Designing a minibinder against bacterial ribosome hibernation promoting factor

The target is ribosome hibernation promoting factor: MKIKVTSRRIELSEDMKGRATMEIEKLGRFFDNIISASLVLTQDKHRFDGELTMNVSRSNLVAKASTEDMFATIEEVTDKMAAQLKKHKEKIKDRKQKGVASKKAKVELTTSVDDVEL

The starting binder is: SRLAEAERRAAEAFRAVVRFFRERGLRYDQSGGDPDLDLYFAVRKLRKSRDPEYRRIAERALDAFDAYVEEARQ

Computed backbone of the complex, before any changes:
């Protein structure tokens, strides 16, 4: 997955850039069909706006968030994108209803290392 | 290795969240067909709880996962 984080009218701290990149990378651990991600962060007076665009196989997904805190904006926009990605994955699964469970990266935290007991 | 250790710590932290849910009778949306993803969303939601204990266990798991992802990127 190619990741691009861009800011307008503000300078992102190394911490904020690292956090934004990390949040996007985490989605790549659950979704193996993301080709690219572009996050644009902007400040307008008291608000921080984020727009995340992802190219996913046959789709372009867009999520937007605006809050009074840049970190909160990054978290909210990635959470919104994750919900869209989940819905997209569920739609494919419903259509196929096959045994293709999850084909995430081999390094799965909750399933591959220690089974989640229910 | 560092990667294997980070993976183990993250798995332990998420397992602790699962036990926490079970002990408290908490439920989360498991309709997605990917148990790991469903749990991840549930932990993200738990982190936004008003209850400090709920936030703390969620933060611990997310921090461990972040550390694992960072190690895997190297």
């Amino acid at each position: 997955m190619k990741i691009k984080v861009t800011s307008r009218r503000i300078e992102l701290s190394e911490d904020m850039k690292g956090r934004a990149t990390m949040e996007i990378e985490k989605l790549g651990r659950f979704f193996d069909n993301i080709i690219s991600a572009s996050l644009v962060l902007t400040q307008d007076k008291h608000r921080f706006d984020g727009e995340l665009t992802m190219n996913v196989s046959r789709s372009n997904l867009v999520a937007k968030a605006s809050t009074e805190d840049m970190f909160a904006t990054i978290e909210e926009v990635t959470d919104k994108m994750a919900a869209q990605l989940k819905k997209h994955k569920e739609k494919i699964k419903d259509r196929k209803q096959k045994g293709v469970a999850s084909k995430k990266a081999k390094v799965e935290l909750t399933t591959s290392v220690d089974d989640v007991e229910l | 290795s560092r990667l294997a250790e980070a993976e183990r710590r993250a798995a332990e932290a998420f397992r602790a969240v699962v036990r926490f849910f079970r002990e408290r009778g908490l439920r989360y949306d498991q309709s997605g067909g990917d148990p790991d993803l469903d749990l991840y969303f549930a932990v993200r939601k738990l982190r936004k709880s008003r209850d400090p204990e709920y936030r703390r266990i969620a933060e611990r798991a997310l921090d461990a996962f972040d550390a694992y992802v960072e190690e895997a990127r190297q």

All structures and binding outcomes here come from computation, not measurement.

Step 1 combines G32N and F65Y. The binder's loop residue Gly32 grazes target Lys86 and Glu90, while Phe65, in helix 3, rests against target Lys26, Arg29 and Phe30. What does the pair do to the interaction?

Prediction: It loosens it, so the starting design remains the running best. Asn32 lies against Lys86. Tyr65 hydrogen-bonds to the Lys26 backbone and keeps its packing except with Arg29. That loss may matter, but neither replacement is tested alone.

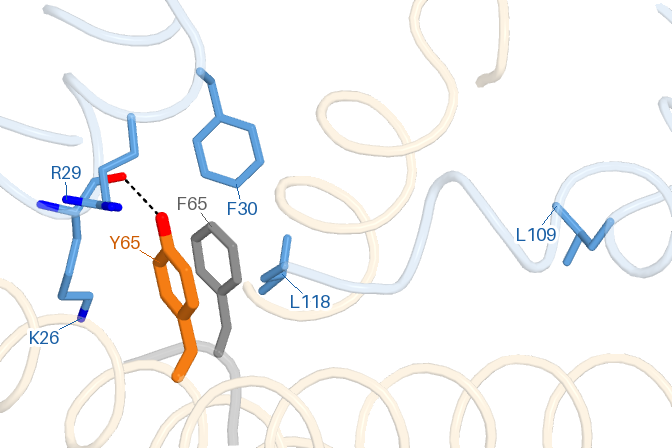
F65Y beside target Lys26, Arg29 and Phe30, with the old side chain gray, the new one orange and target residues blue. In every panel, a dashed line is a polar contact in that particular model; the description keeps to bonds found in a majority of the models.

Step 2 is E7D in binder helix 1, where Glu7 only brushes target Val107. Is it correct to say that this variant outperforms the running best?

Prediction: Incorrect; performance is on par, and Glu7 stays. The shorter Asp7 makes no lasting contact, suggesting the original touch contributes little.

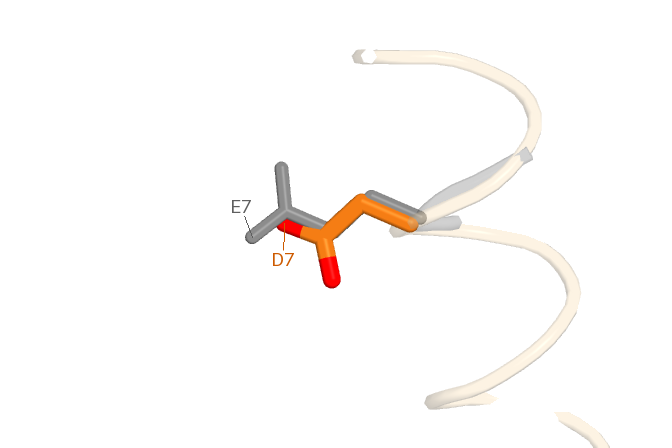
E7D, with the old binder laid onto the new pose and no target residue near enough to draw.

Step 3 is D29F. The binder's loop residue Asp29 forms a salt bridge with target Lys86. True or false: the variant would outperform the running best.

Prediction: False, the two would tie, and Asp29 is retained. The binder shifts, Phe29 meets target Val107, and binder Gly32 gains a backbone hydrogen bond to target Lys93. These contacts may offset the lost bridge.

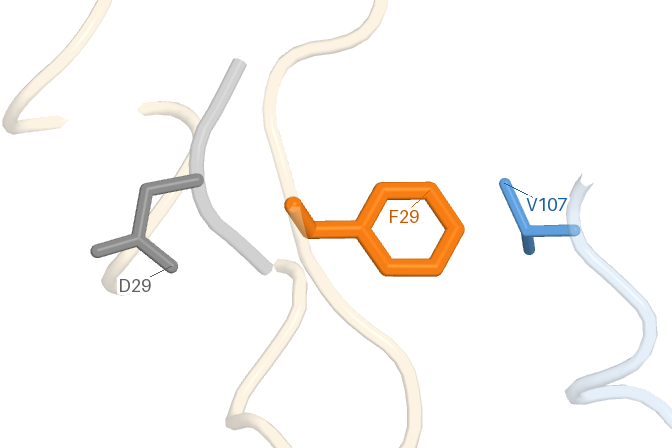
F29 of the D29F variant beside target Val107, with the old binder laid onto the new pose.

Step 4 is R44N in binder helix 2. Arg44 bridges target Glu23 and Asp79, close to the like charge of target Lys26. Say what R44N does to the interaction.

Prediction: It loosens it greatly and is dropped. Asn44 holds no steady contact. The binder moves, gaining the hydrogen bond from its Gly32 to target Lys93 but losing the packing of its Glu70 on target Met22. A short, neutral side chain probably cannot replace arginine's reach and charge between two acids.

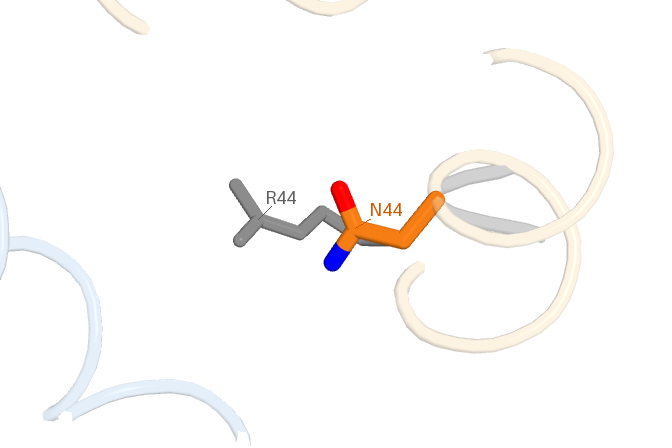
R44N, with the old binder laid onto the new pose and no target residue within drawing range.

Step 5 is R15S in binder helix 1, where Arg15 has no stable contact with the target. Is it correct that the variant binds better than the running best?

Prediction: Incorrect; the two are level, and Arg15 stays. Ser15 makes no lasting contact either. Binder Glu70 loses its packing on target Met22, apparently at little cost.

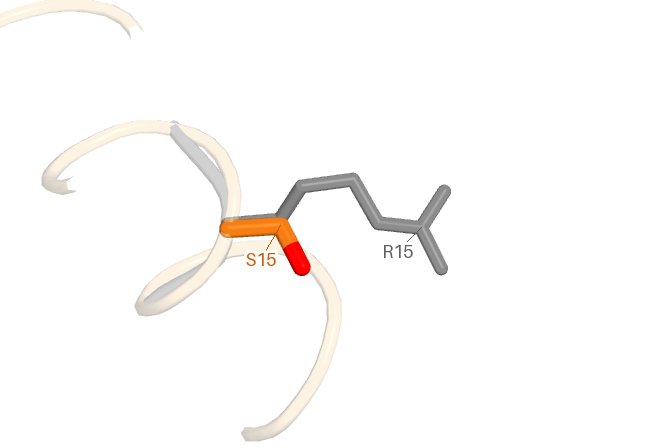
R15S, with the old binder laid onto the new pose and no target residue close enough to show.

Step 6 pairs E7M with Y68G. Binder Glu7 grazes target Val107, and Tyr68, in helix 3, packs against that same valine. True or false: this variant would outperform the running best.

Prediction: False, it would underperform, so neither replacement is kept. Met7 reaches target Arg29, while Gly68 has no steady partner. Glycine removes a ring and tends to destabilize helices, which could explain the decline, though Met7 may share responsibility.

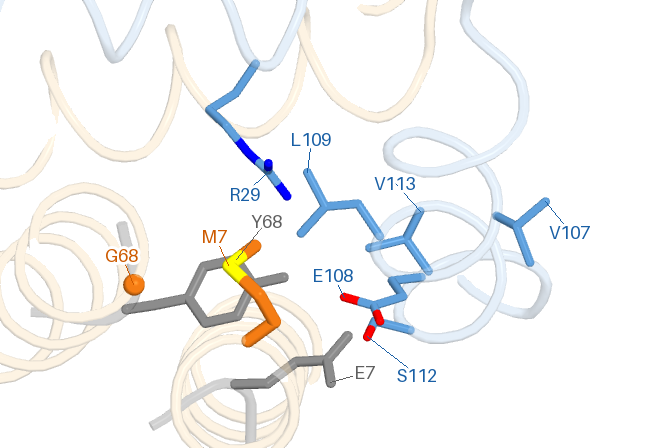
E7M and Y68G with target Arg29, Val107, Glu108 and Leu109.

Step 7 is F65V alone. Binder Phe65 sits against target Lys26, Arg29 and Phe30. What happens to the interaction?

Prediction: It loosens sharply, and Phe65 stays. The binder repositions, and Val65 touches Lys26 and Phe30 but not Arg29. Tyr65 also misses Arg29, so phenylalanine's particular fit across all three seems to count for more than simply being hydrophobic or aromatic.

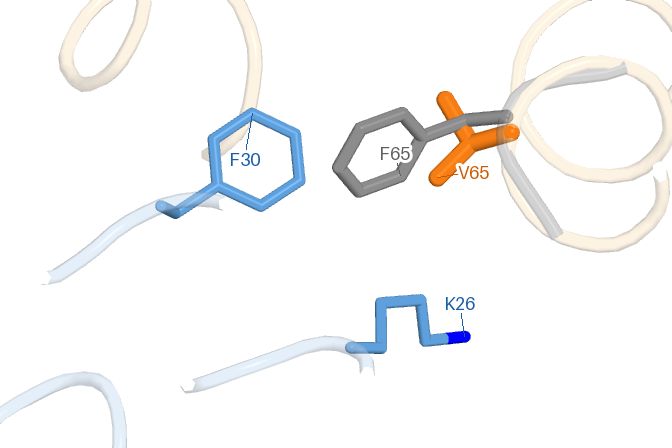
F65V beside target Lys26 and Phe30, with the old binder laid onto the new pose.

Step 8 joins F41A and F65E. Binder Phe41, in helix 2, lies on target Ala82, and Phe65 covers target Lys26, Arg29 and Phe30. Is it correct that this variant outperforms the running best?

Prediction: Incorrect; it underperforms by a wide margin and is set aside. No reliable bound arrangement emerges, so new contacts cannot be described. Removing two rings probably costs too much nonpolar packing, though their shares cannot be separated.

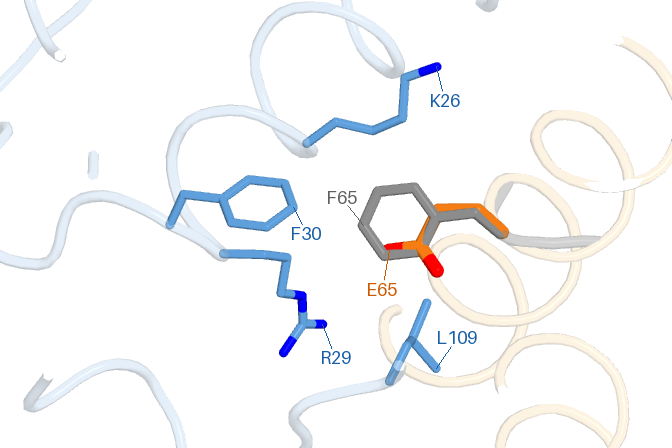
F65E laid onto the earlier design's pose, near target Lys26, Arg29, Phe30 and Leu109.

Step 9 is D66E in binder helix 3. Asp66 forms a salt bridge with target Lys26 and sits near the like charge of target Glu23. True or false: the variant would outperform the running best.

Prediction: True, and it becomes the running best. Glu66 remains near Glu23 and keeps the Lys26 bridge, adding another to target Arg19 and packing against target Met22 and Lys26. Binder Val69 also gains contact with target Arg29. The extra methylene probably lets one negative charge reach both positive partners.

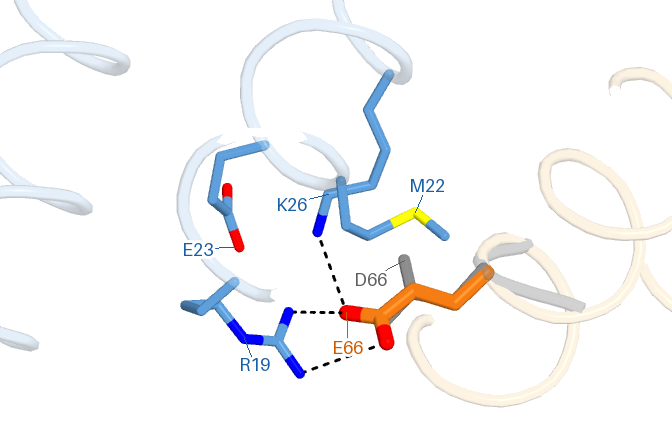
D66E among target Arg19, Met22, Glu23 and Lys26, with the old binder laid onto the new pose.

Step 10 is K48R in binder helix 2, where Lys48 pairs with target Asp79. Say what this does to the interaction.

Prediction: Nothing notable; the interaction holds, and Lys48 is retained. Arg48 makes the same salt bridge, so either positive side chain appears to serve.

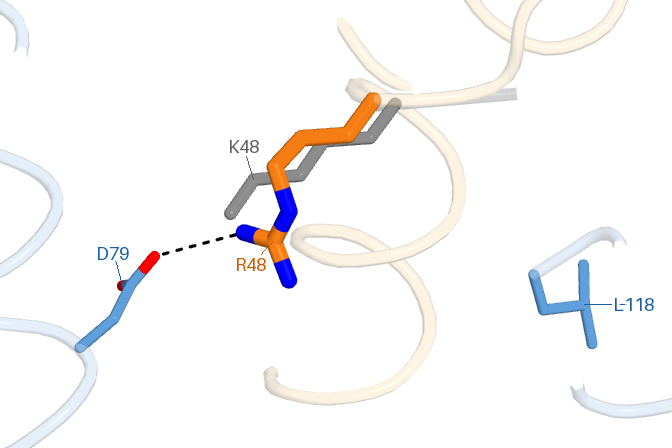
K48R with target Asp79 and Leu118.

Step 11 is A42G, also in binder helix 2. Ala42 makes only glancing contact with target Val113. Is it correct that the variant outperforms the running best?

Prediction: Incorrect; they perform alike, and Ala42 stays. Gly42 grazes the same valine, suggesting the methyl group adds little.

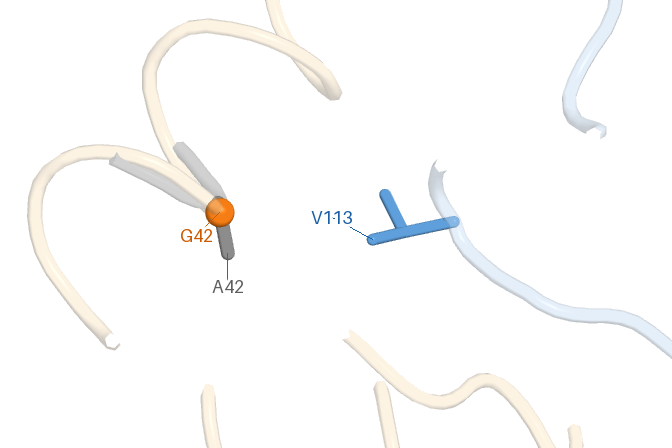
A42G beside target Val113.

Step 12 is E66F. Binder Glu66 bridges target Arg19 and Lys26, packs on Met22 and Lys26, and lies near Glu23. True or false: the variant would outperform the running best.

Prediction: False, it would fall far behind, so Glu66 stays. The binder has no dependable placement on the target. A bulky, uncharged ring cannot form either salt bridge, which is a likely cause.

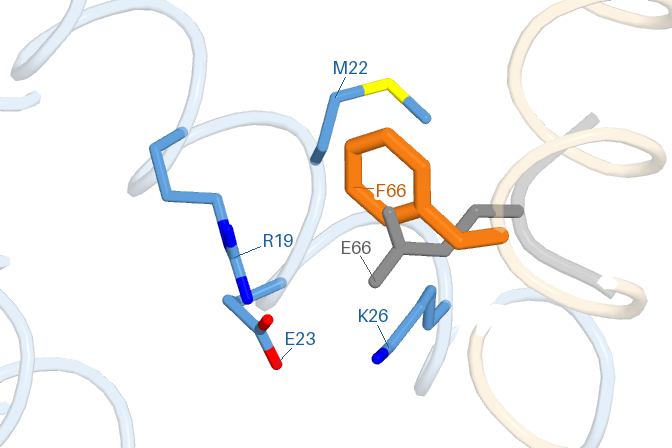
E66F with target Arg19, Met22, Glu23 and Lys26.

Step 13 is R50K in a binder loop. Arg50 engages target Glu117 through packing, a salt bridge and a hydrogen bond between backbones. What does the replacement do to the interaction?

Prediction: Little changes, and Arg50 is kept. Lys50 loses the hydrogen bond but preserves the other contacts and also touches target Leu118, while binder Arg44 gains a bridge to target Glu75. Conserving the charge may be enough here.

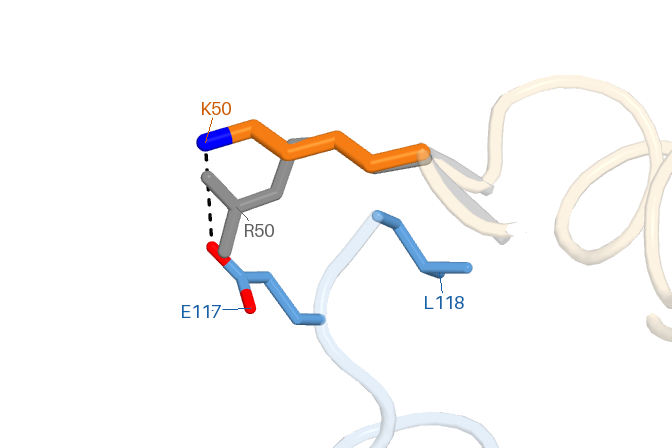
R50K beside target Glu117 and Leu118.

Step 14 combines Q30R and D36E. The binder's loop residue Gln30 brushes target Lys104 and Val107, and Asp36, in helix 2, now rests on target Phe30. Is it correct that the pair outperforms the running best?

Prediction: Incorrect; performance is on par, and neither is carried forward. The binder shifts, with Arg30 skimming target Asp114 and Asp115 and Glu36 lying against target Glu108. These contacts near the target's C-terminus seem to bring no net advantage.

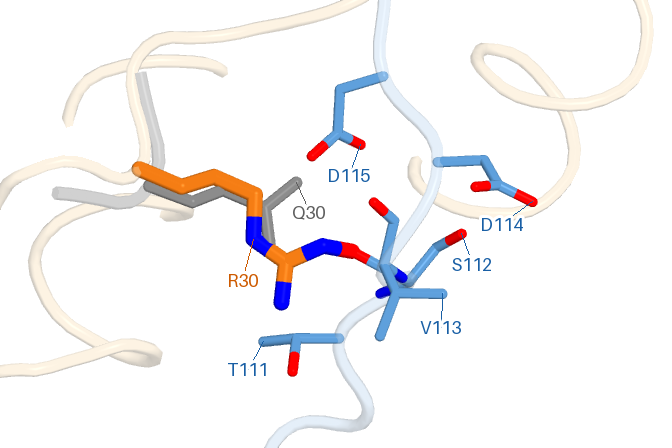
Q30R near target Thr111 through Asp115, with the old binder laid onto the new pose.

Step 15 is E66M, replacing the binder glutamate that bridges target Arg19 and Lys26 and leans on Met22. True or false: the variant would outperform the running best.

Prediction: False, it would do far worse, and Glu66 again stays. No trustworthy binding arrangement appears. Methionine is flexible and similar in length to glutamate, so this result, together with E66F, points to the negative charge as the requirement.

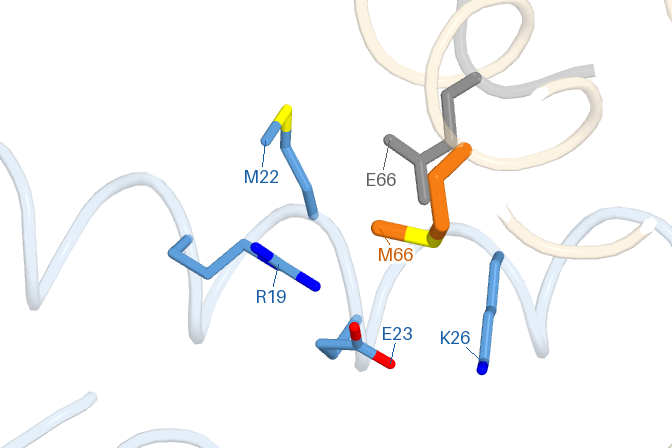
E66M among target Arg19, Met22, Glu23 and Lys26.

Step 16 is K45W in binder helix 2. Lys45 forms a salt bridge with target Asp114 and lies against target Leu118. Say what K45W does to the interaction.

Prediction: It tightens it, and the variant becomes the running best. Trp45 has no steady target partner. The binder shifts, and its Phe21, Leu26 and Arg27 lose their packing on target Val113, Thr111 and Leu109, respectively. The contacts do not explain the gain, although they suggest that gripping this C-terminal stretch is unnecessary.

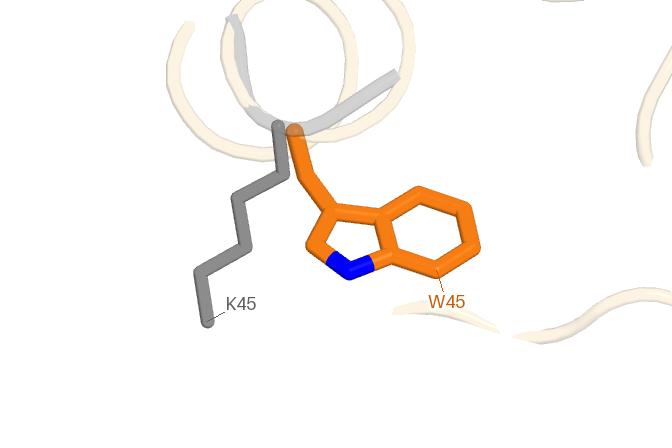
K45W, with the old binder laid onto the new pose and no target residue near enough to draw.

Step 17 pairs L39V with Y68F. In the running best, binder Leu39, in helix 2, has no lasting target contact, while Tyr68 packs against and hydrogen-bonds to target Arg29. Is it correct that this variant outperforms the running best?

Prediction: Correct, and both replacements are kept. The binder shifts, Val39 remains without a steady partner, and Phe68 keeps the Arg29 packing without the hydrogen bond. The hydroxyl appears dispensable, but the contacts do not account for the improvement, and neither replacement can be credited alone.

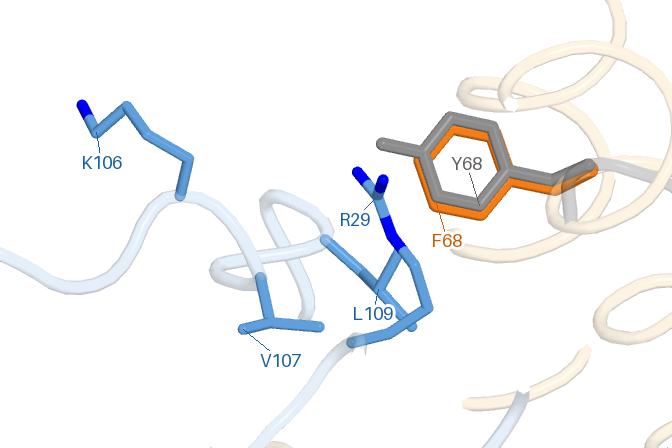
Y68F with target Arg29, Lys106, Val107 and Leu109.

The best design overall carries D66E, K45W, L39V and Y68F. It is predicted to bind far better than the start, with a confidently modelled interface.

Its sequence is: SRLAEAERRAAEAFRAVVRFFRERGLRYDQSGGDPDLDVYFAVRWLRKSRDPEYRRIAERALDAFEAFVEEARQ

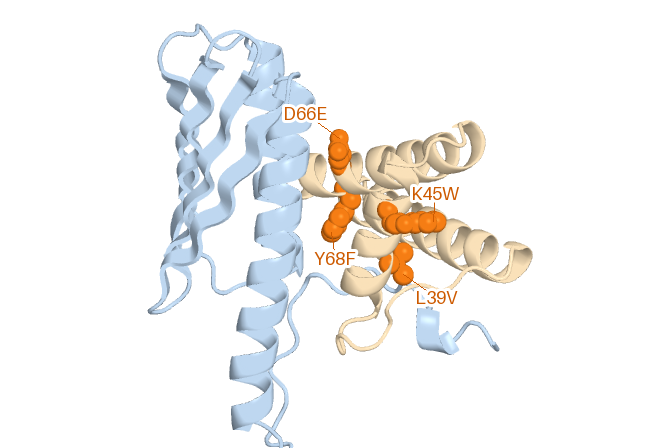
The final complex, with the target pale blue, the binder pale orange and side chains that differ from the start as orange spheres.

The predictions favor a binder whose helices 2 and 3 combine nonpolar packing with well-placed charges on the target's helices. The clearest preferences are phenylalanine at binder position 65, across target Lys26, Arg29 and Phe30; arginine at 44, between target Glu23 and Asp79; and glutamate at 66, reaching target Arg19 and Lys26. Position 48 accepts lysine or arginine opposite target Asp79. Rings at 41, against target Ala82, Ala83 and Lys86, and at 68, against target Arg29, also look useful, though both are tested only in pairs. Trp45 is favored for reasons that remain unclear.

Binder Leu37, Tyr40 and Val69 add packing, and Asp34, Arg47 and Arg73 bridge target Lys89, Glu75 and Glu25, respectively, but none of these is varied. The bridge from binder Asp29 to target Lys86 appears replaceable. The predictions argue against shrinking Phe65, making position 44 short and neutral, or putting a hydrophobic residue at 66, and they show little reward for chasing the target's C-terminal stretch.